# Nanobody variants against ribosomal protein L17

Target, 50S ribosomal protein L17 from the Parcubacteria group: MRKRKSGRKFGREKDQRNALMTHLAGALIANGKIRTTEAKARELRPYVERLITKARKGNLATRRDLGRSLTPRQVKVLVDDIAPKFTSRPGGYTRIIKLPSRKSDGAKQAIIELL

Starting nanobody (numbered sequentially): QVQLVETGGGLVQPGGSLRLSCTASGFTFYFYEMNWVRQAPGKGLEWLSGIKRGSGSTYYADSVKGRFTISRDNAKNTLYLQMNSLQPDDTAVYFCAKLDTIYDEETGGPYYIYYWGQGTQVTVSS

Structure prediction before any mutation:
């Protein structure tokens, strides 16, 4: 059993997870569809849907908040192009489509896409 | 399922105009880049024009720039191609095409899938 260091390693693991989610969210915003593991797609869904909900507000404070996680270009696409299509929906902005397992390691794959 | 239905083709004299329409269903039209391509008799496919998702930017092949105008009506799920100053060389089957861009986390890059309709015949005869 490996001994674990405390403190900063714990914070770094959380930061790495957030960076992964922001990277995948950025790719989804840019492309409309991404292929990833089912586990990552399921984790990404609530994350990106919160971003879309914020973007529907569209005010200056919301753009600044989104800018902490997304690039200025990604914020512009999200607020100006994507979010307006969902003005009447209370949620459900994405769909996950299960794919066959990856042959190399058996990992369950999925596509997550903007509706 | 993705369905694309092209209409508006026909016979026209040189110098004439036509407006093609493409009605889309089975996907959220707003989120996808749309394109027009054509195939002249005995030739390969020629890309003509594209329009990015949303109210996005348009781009054109040099062969049609200034004569053809791509547009989209996102409320009606319809793509248009206004073709002016038609010449006999424009005779072809015209196809509406949906471009799927899929980011693959494993490879770190996008790949592309095209869907297209049955086409509509445009004939320009002198």
């Amino acid at each position: 059993m490996r001994k674990r260091k405390s403190g900063r390693k714990f914070g770094r693991e959380k930061d790495q997870r957030n960076a992964l989610m922001t990277h995948l969210a950025g790719a989804l915003i840019a492309n409309g569809k991404i292929r990833t593991t089912e586990a990552k797609a399921r984790e990404l869904r609530p994350y990106v849907e919160r971003l879309i909900t914020k973007a529907r507000k569209g005010n200056l404070a919301t753009r600044r908040d989104l800018g902490r996680s997304l690039t200025p270009r990604q914020v512009k696409v999200l607020v100006d192009d994507i979010a307006p299509k969902f003005t009447s929906r209370p949620g459900g902005y994405t769909r996950i489509i299960k794919l066959p397992s990856r042959k190399s390691d058996g990992a369950k794959q999925a596509i997550i896409e903007l509706l | 399922q993705v369905q694309l239905v092209e209409t508006g083709g026909g016979l026209v004299q040189p110098g004439g105009s036509l407006r093609l329409s493409c009605t889309a269903s089975g996907f959220t039209f707003y989120f996808y880049e749309m394109n027009w391509v054509r195939q002249a008799p005995g030739k390969g496919l020629e890309w003509l024009s594209g329009i990015k998702r949303g109210s996005g930017s348009t781009y054109y092949a040099d062969s049609v720039k200034g004569r053809f105008t791509i547009s989209r009506d996102n409320a009606k799920n319809t793509l248009y191609l206004q073709m002016n100053s038609l010449q006999p060389d424009d005779t072809a089957v015209y196809f509406c095409a949906k471009l799927d861009t899929i980011y693959d986390e494993e490879t770190g890059g996008p790949y592309y899938i095209y869907y297209w309709g049955q086409g509509t015949q445009v004939t320009v005869s002198s």

All structures and binding outcomes here were predicted by modeling, not measured.

## CDR1 and CDR3 contacts

The first variant was p.Phe31Asp/p.Ile102Gln. Binder Phe31, in CDR1, had rested against target Ile82, Lys85, Phe86 and Leu114, and binder Ile102, in CDR3, against target Lys33 and Ile34. Relative to the starting sequence, predicted affinity was lowered, and the swaps were dropped. The variant could not be placed reliably on the target, perhaps because two hydrophobic contact residues had become polar at once.

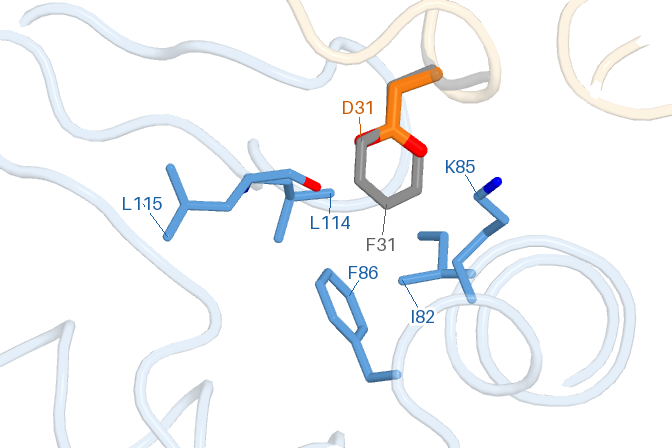
Binder p.Phe31Asp overlaid on the earlier pose, with the old side chain gray, the new one orange, and target Ile82, Lys85, Phe86 and Leu114 blue. Dashes in these pictures mark polar contacts in a single prediction; some don't hold up in repeat predictions, and the text doesn't count them.

In p.Tyr30Phe/p.Glu105Asp, binder Tyr30 had lain against target Asp81 and Lys85, while binder Glu105 had touched target Leu24, hydrogen-bonded to Thr36 and the Arg35 backbone, and formed a salt bridge with Lys40. Once these swaps were introduced, the nanobody was predicted to bind more tightly, and it became the parent sequence. Phe30 kept its contacts without the hydroxyl, and the shorter Asp105 kept the polar bonds but lost target Leu24. These contacts did not explain the gain, and neither swap could be credited alone.

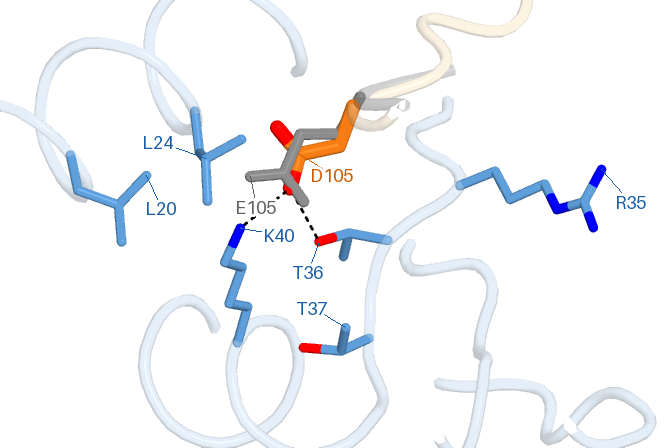
Binder p.Glu105Asp with target Leu24, Arg35, Thr36 and Lys40.

Variant p.Phe31Met/p.Ile102Thr replaced the binder ring on the target's Ile82/Phe86/Leu114 patch and the isoleucine beside target Lys33 and Ile34. Its modeled affinity was lower than that of the parent sequence, which was retained. No dependable binding geometry emerged. Methionine is also hydrophobic, so the ring's shape, the nonpolar bulk of Ile102, or both may have mattered.

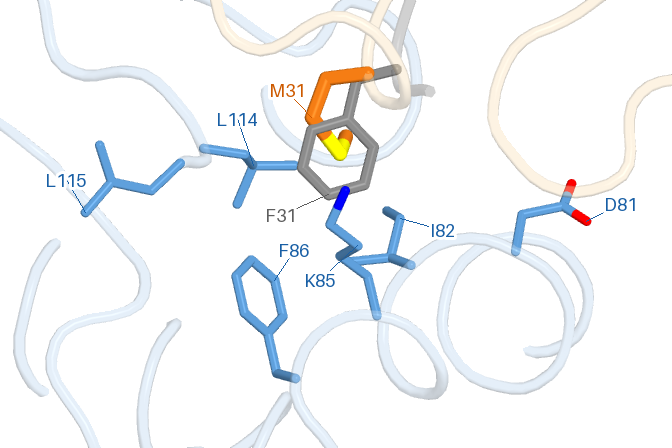
Binder p.Phe31Met with target Ile82, Lys85, Phe86 and Leu114.

## CDR2 and the CDR3 periphery

Variant p.Gly54Leu/p.Gly109Ser/p.Tyr112Arg changed three binder residues that had no consistent contact with the target. It gave a predicted affinity gain and became the parent sequence. Leu54, in CDR2, reached target Val77, while Ser109 and Arg112 found no lasting partner. Binder Asp105 and Glu106 added packing against target Leu24 and Arg102, respectively, and binder Phe31 lost target Lys85. The new hydrophobic contact plausibly helped, although it was not tested alone.

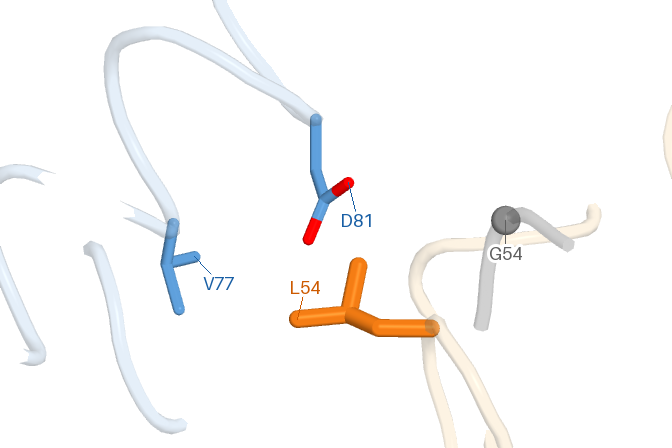
Binder p.Gly54Leu with target Val77 and Asp81.

Next came p.Glu106Gly, at a binder glutamate that had formed a salt bridge with target Arg102. Predicted affinity was neither raised nor lowered appreciably, and the parent sequence stayed. Glycine made no stable contact, suggesting that the bridge was worth little, as is common for charge pairs exposed to water.

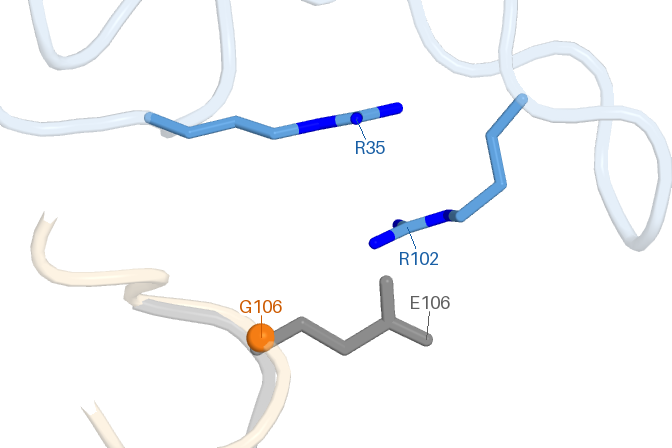
Binder p.Glu106Gly with target Arg35 and Arg102.

## CDR1 and the neighboring loops

In p.Phe31Asp/p.Tyr32Asp/p.Asp104Ala, binder Phe31 had contacted target Ile82 and Leu114, Tyr32 had leaned on target Lys33, and Asp104 had only grazed target Arg35. With these swaps, the nanobody became a much weaker binder in the prediction and was set aside. Its placement was uncertain. Exchanging two aromatic rings for carboxylates, which are costly to bury, seemed a likelier cause than losing the marginal Asp104 contact.

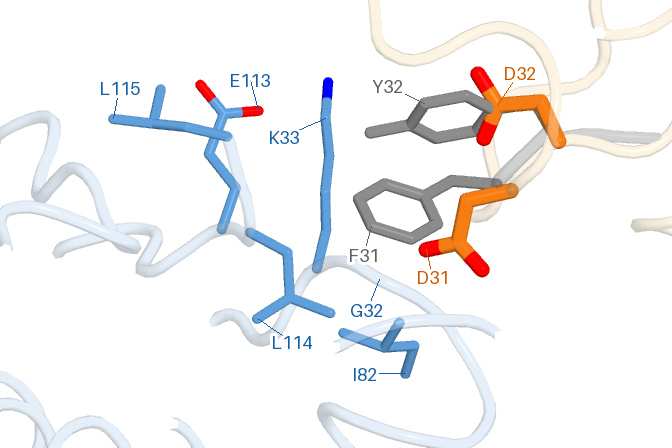
Binder p.Phe31Asp/p.Tyr32Asp overlaid on the earlier pose, with target Lys33, Ile82 and Leu114.

Variant p.Phe30Tyr/p.Leu54Gly/p.Glu106Gly altered the binder residues touching target Asp81 and Lys85, Val77, and Arg102, respectively. Its computed affinity was far lower than that of the parent sequence, and it was discarded. The model settled on no reliable complex. Since p.Glu106Gly alone had been neutral, the two reversions were the likelier cause, though their shares could not be separated.

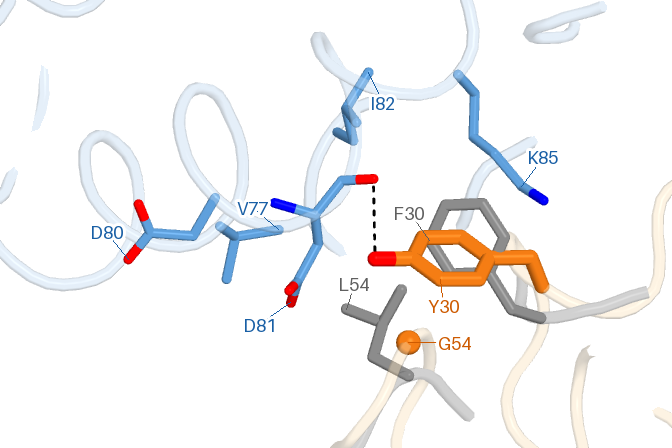
Binder p.Phe30Tyr/p.Leu54Gly with target Val77, Asp81 and Lys85.

Variant p.Phe29Val shrank a CDR1 residue that had no persistent target contact. It produced a large predicted affinity gain and became the parent sequence. Val29 did not engage the target either, but binder Gly26 gained a backbone hydrogen bond to target Arg95, Tyr32 bonded to the target Gly32 backbone, and Phe31 regained target Lys85. The smaller side chain may have let CDR1 settle into a better-fitting shape.

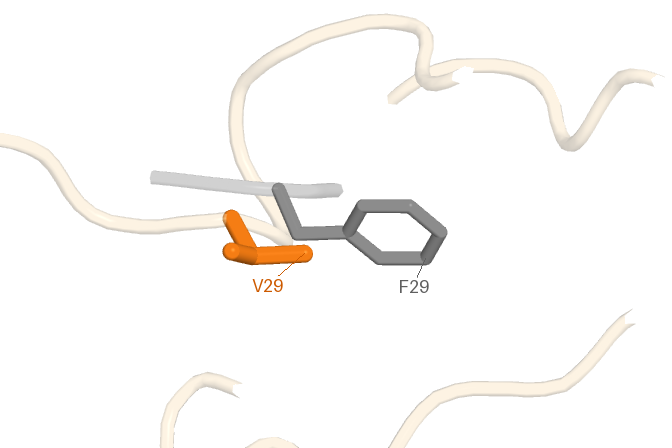
Binder p.Phe29Val, with no target residue near enough to draw.

## The middle of CDR3

In p.Phe30Pro/p.Tyr103Leu/p.Asp105Lys, binder Phe30 had touched target Asp81 and Lys85. Binder Tyr103 had covered target Ala27 and Ile34, hydrogen-bonded to His23, and paired backbones with Lys33 and Arg35. Binder Asp105 had engaged target Leu24, Arg35, Thr36 and Lys40. Predicted affinity was lowered relative to the parent sequence, which was kept.

Pro30 retained only target Lys85, and Leu103 only the backbone bond to target Arg35. Lys105 found target His23, Ala27 and Ile34 but lost Thr36 and Lys40. Reversing the charge near a target lysine and removing two aromatic rings could each have contributed.

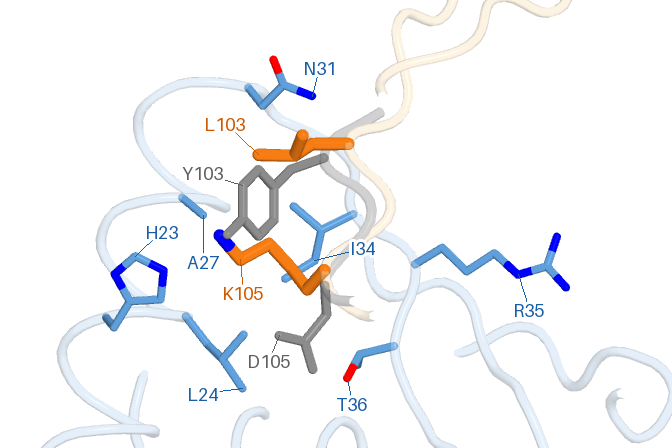
Binder p.Tyr103Leu/p.Asp105Lys with target His23, Leu24, Ala27, Ile34 and Arg35.

The swap p.Glu106Ser again replaced the binder's salt-bridge partner for target Arg102. Once it was introduced, modeled binding was neither tighter nor weaker, and the parent sequence stood. Serine only brushed that arginine, again suggesting a dispensable bridge.

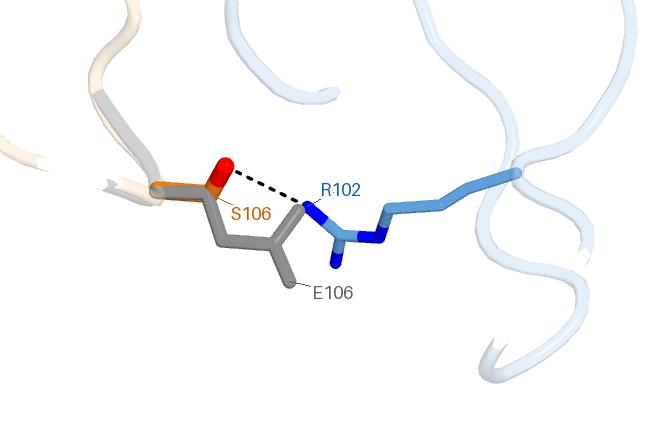
Binder p.Glu106Ser with target Arg102.

Variant p.Tyr103Phe removed the binder hydroxyl that had bonded to target His23. Its predicted affinity was similar to that of the parent sequence, and it was not carried forward. Phe103 preserved the contacts with target Ala27 and Ile34 and both backbone bonds, so the hydroxyl appeared to add little.

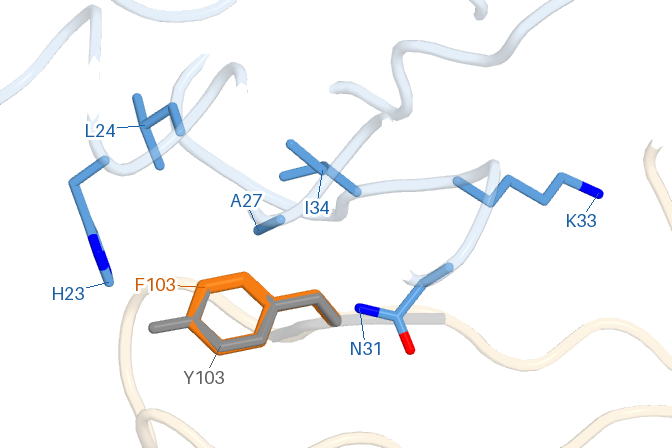
Binder p.Tyr103Phe with target His23, Ala27, Lys33 and Ile34.

## Around target Gly32 and the target's C-terminus

In p.Thr28Met/p.Tyr32Thr, both binder residues had hydrogen-bonded to the target backbone, Thr28 at target Leu115 and Tyr32 at target Gly32 and Leu114. The result was a large predicted affinity loss, and the swaps were dropped. Met28 touched target Leu115 without bonding, Thr32 made no regular contact, and binder Asn74 lost target Lys85. Methionine lacks a hydroxyl and threonine lacks tyrosine's reach, so the lost bonds were a likely joint cause.

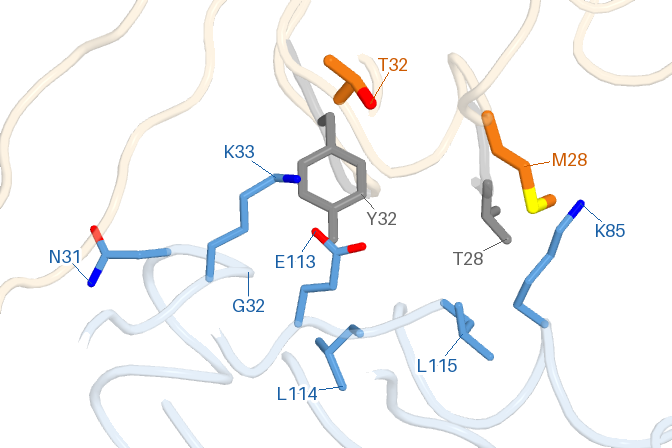
Binder p.Thr28Met/p.Tyr32Thr with target Gly32, Leu114 and Leu115.

Next was p.Tyr115Leu, at a CDR3 residue that had only skimmed target Lys33. Computed affinity was essentially unchanged, and the parent sequence remained. The leucine lost that faint contact, which had probably contributed little.

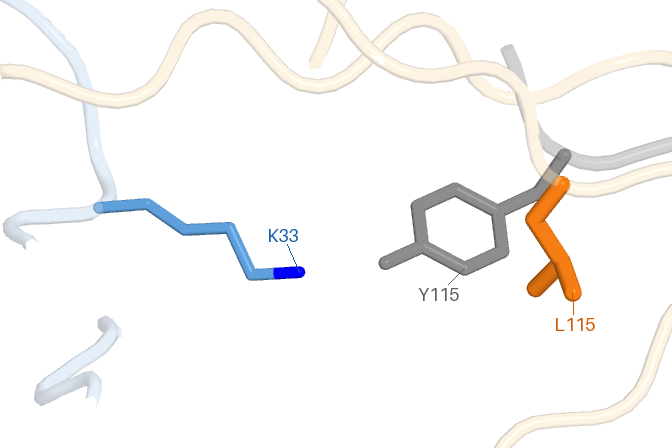
Binder p.Tyr115Leu with target Lys33.

The swap p.Tyr103Thr removed the binder side chain that lay over target Ala27 and Ile34 and bonded to His23. With it, the nanobody became a weaker predicted binder, so tyrosine stayed. Thr103 kept both backbone bonds and the target Ala27 contact and bonded to target Asn31, but lost His23 and Ile34. Because phenylalanine had managed without the His23 bond, the missing ring packing was the more probable cause.

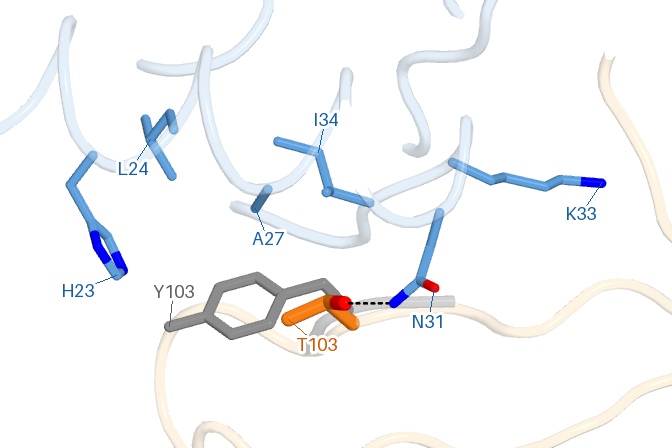
Binder p.Tyr103Thr with target His23, Ala27, Asn31 and Ile34.

Variant p.Pro110Ser changed a CDR3 proline in glancing contact with target Asn31. Its modeled affinity was similar to that of the parent sequence, and it was not adopted. Serine touched the same residue just as lightly, and binder Tyr115 gained a hydrogen bond to target Lys33, while binder Asp100 approached the like-charged target Glu113. Proline's rigidity seemed unnecessary here.

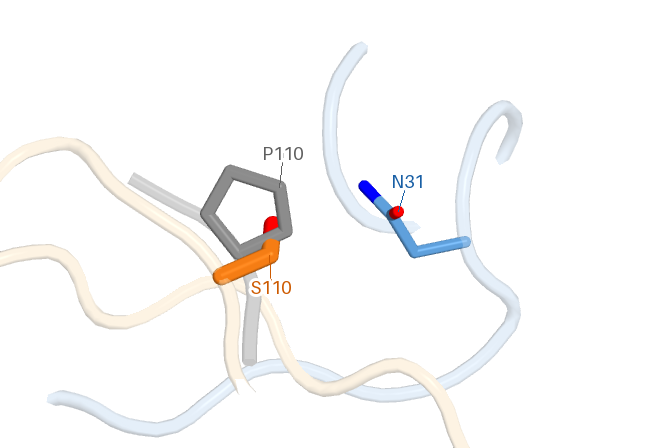
Binder p.Pro110Ser with target Asn31.

Variant p.Arg53Ser shortened a CDR2 arginine that had hydrogen-bonded to the backbone of target Ile29 and Ala30 and rested on Asn31. It brought a large predicted affinity loss and was rejected. Ser53 scarcely reached target Ala30, and binder Gly26, Thr28 and Tyr32 lost their bonds to target Arg95, Leu115 and Gly32, respectively. The long arginine probably served as an anchor that also held CDR1 against the target.

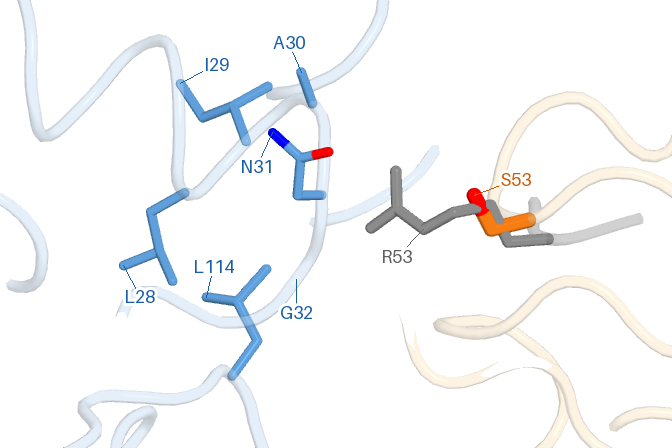
Binder p.Arg53Ser with target Ile29, Ala30 and Asn31.

## The whole interface

The best design carried p.Phe29Val/p.Tyr30Phe/p.Gly54Leu/p.Glu105Asp/p.Gly109Ser/p.Tyr112Arg. It was predicted to bind far better than the starting nanobody, with a confidently modeled interface.

Final sequence: QVQLVETGGGLVQPGGSLRLSCTASGFTVFFYEMNWVRQAPGKGLEWLSGIKRLSGSTYYADSVKGRFTISRDNAKNTLYLQMNSLQPDDTAVYFCAKLDTIYDDETGSPYRIYYWGQGTQVTVSS

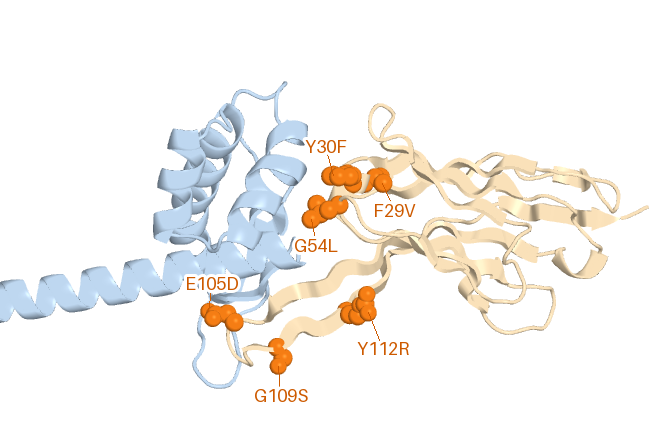
The final complex, with the target pale blue, the binder pale orange, and side chains that differ from the start as orange spheres.

The predictions favored a binder that combined aromatic packing with hydrogen bonds to the target backbone. Single swaps gave the clearest evidence: arginine at binder position 53 to reach the target backbone, an aromatic ring at 103 over target Ala27 and Ile34, and valine rather than phenylalanine at binder position 29, probably for loop shape.

Combined swaps supported, less directly, binder Phe31 on the target's Ile82/Phe86/Leu114 patch and hydrophobic side chains at binder positions 30, 54 and 102. Leu54 lay against target Asp81 in the final model. They also supported binder Thr28 and Tyr32 as hydrogen-bond partners, and a short acid at 105 facing target Lys40.

Binder positions 106, 110 and 115 tolerated the swaps tried. The predictions argued against small polar residues at binder positions 53 and 103, and against combinations that removed the rings at 31 or 32 or put a positive charge at 105.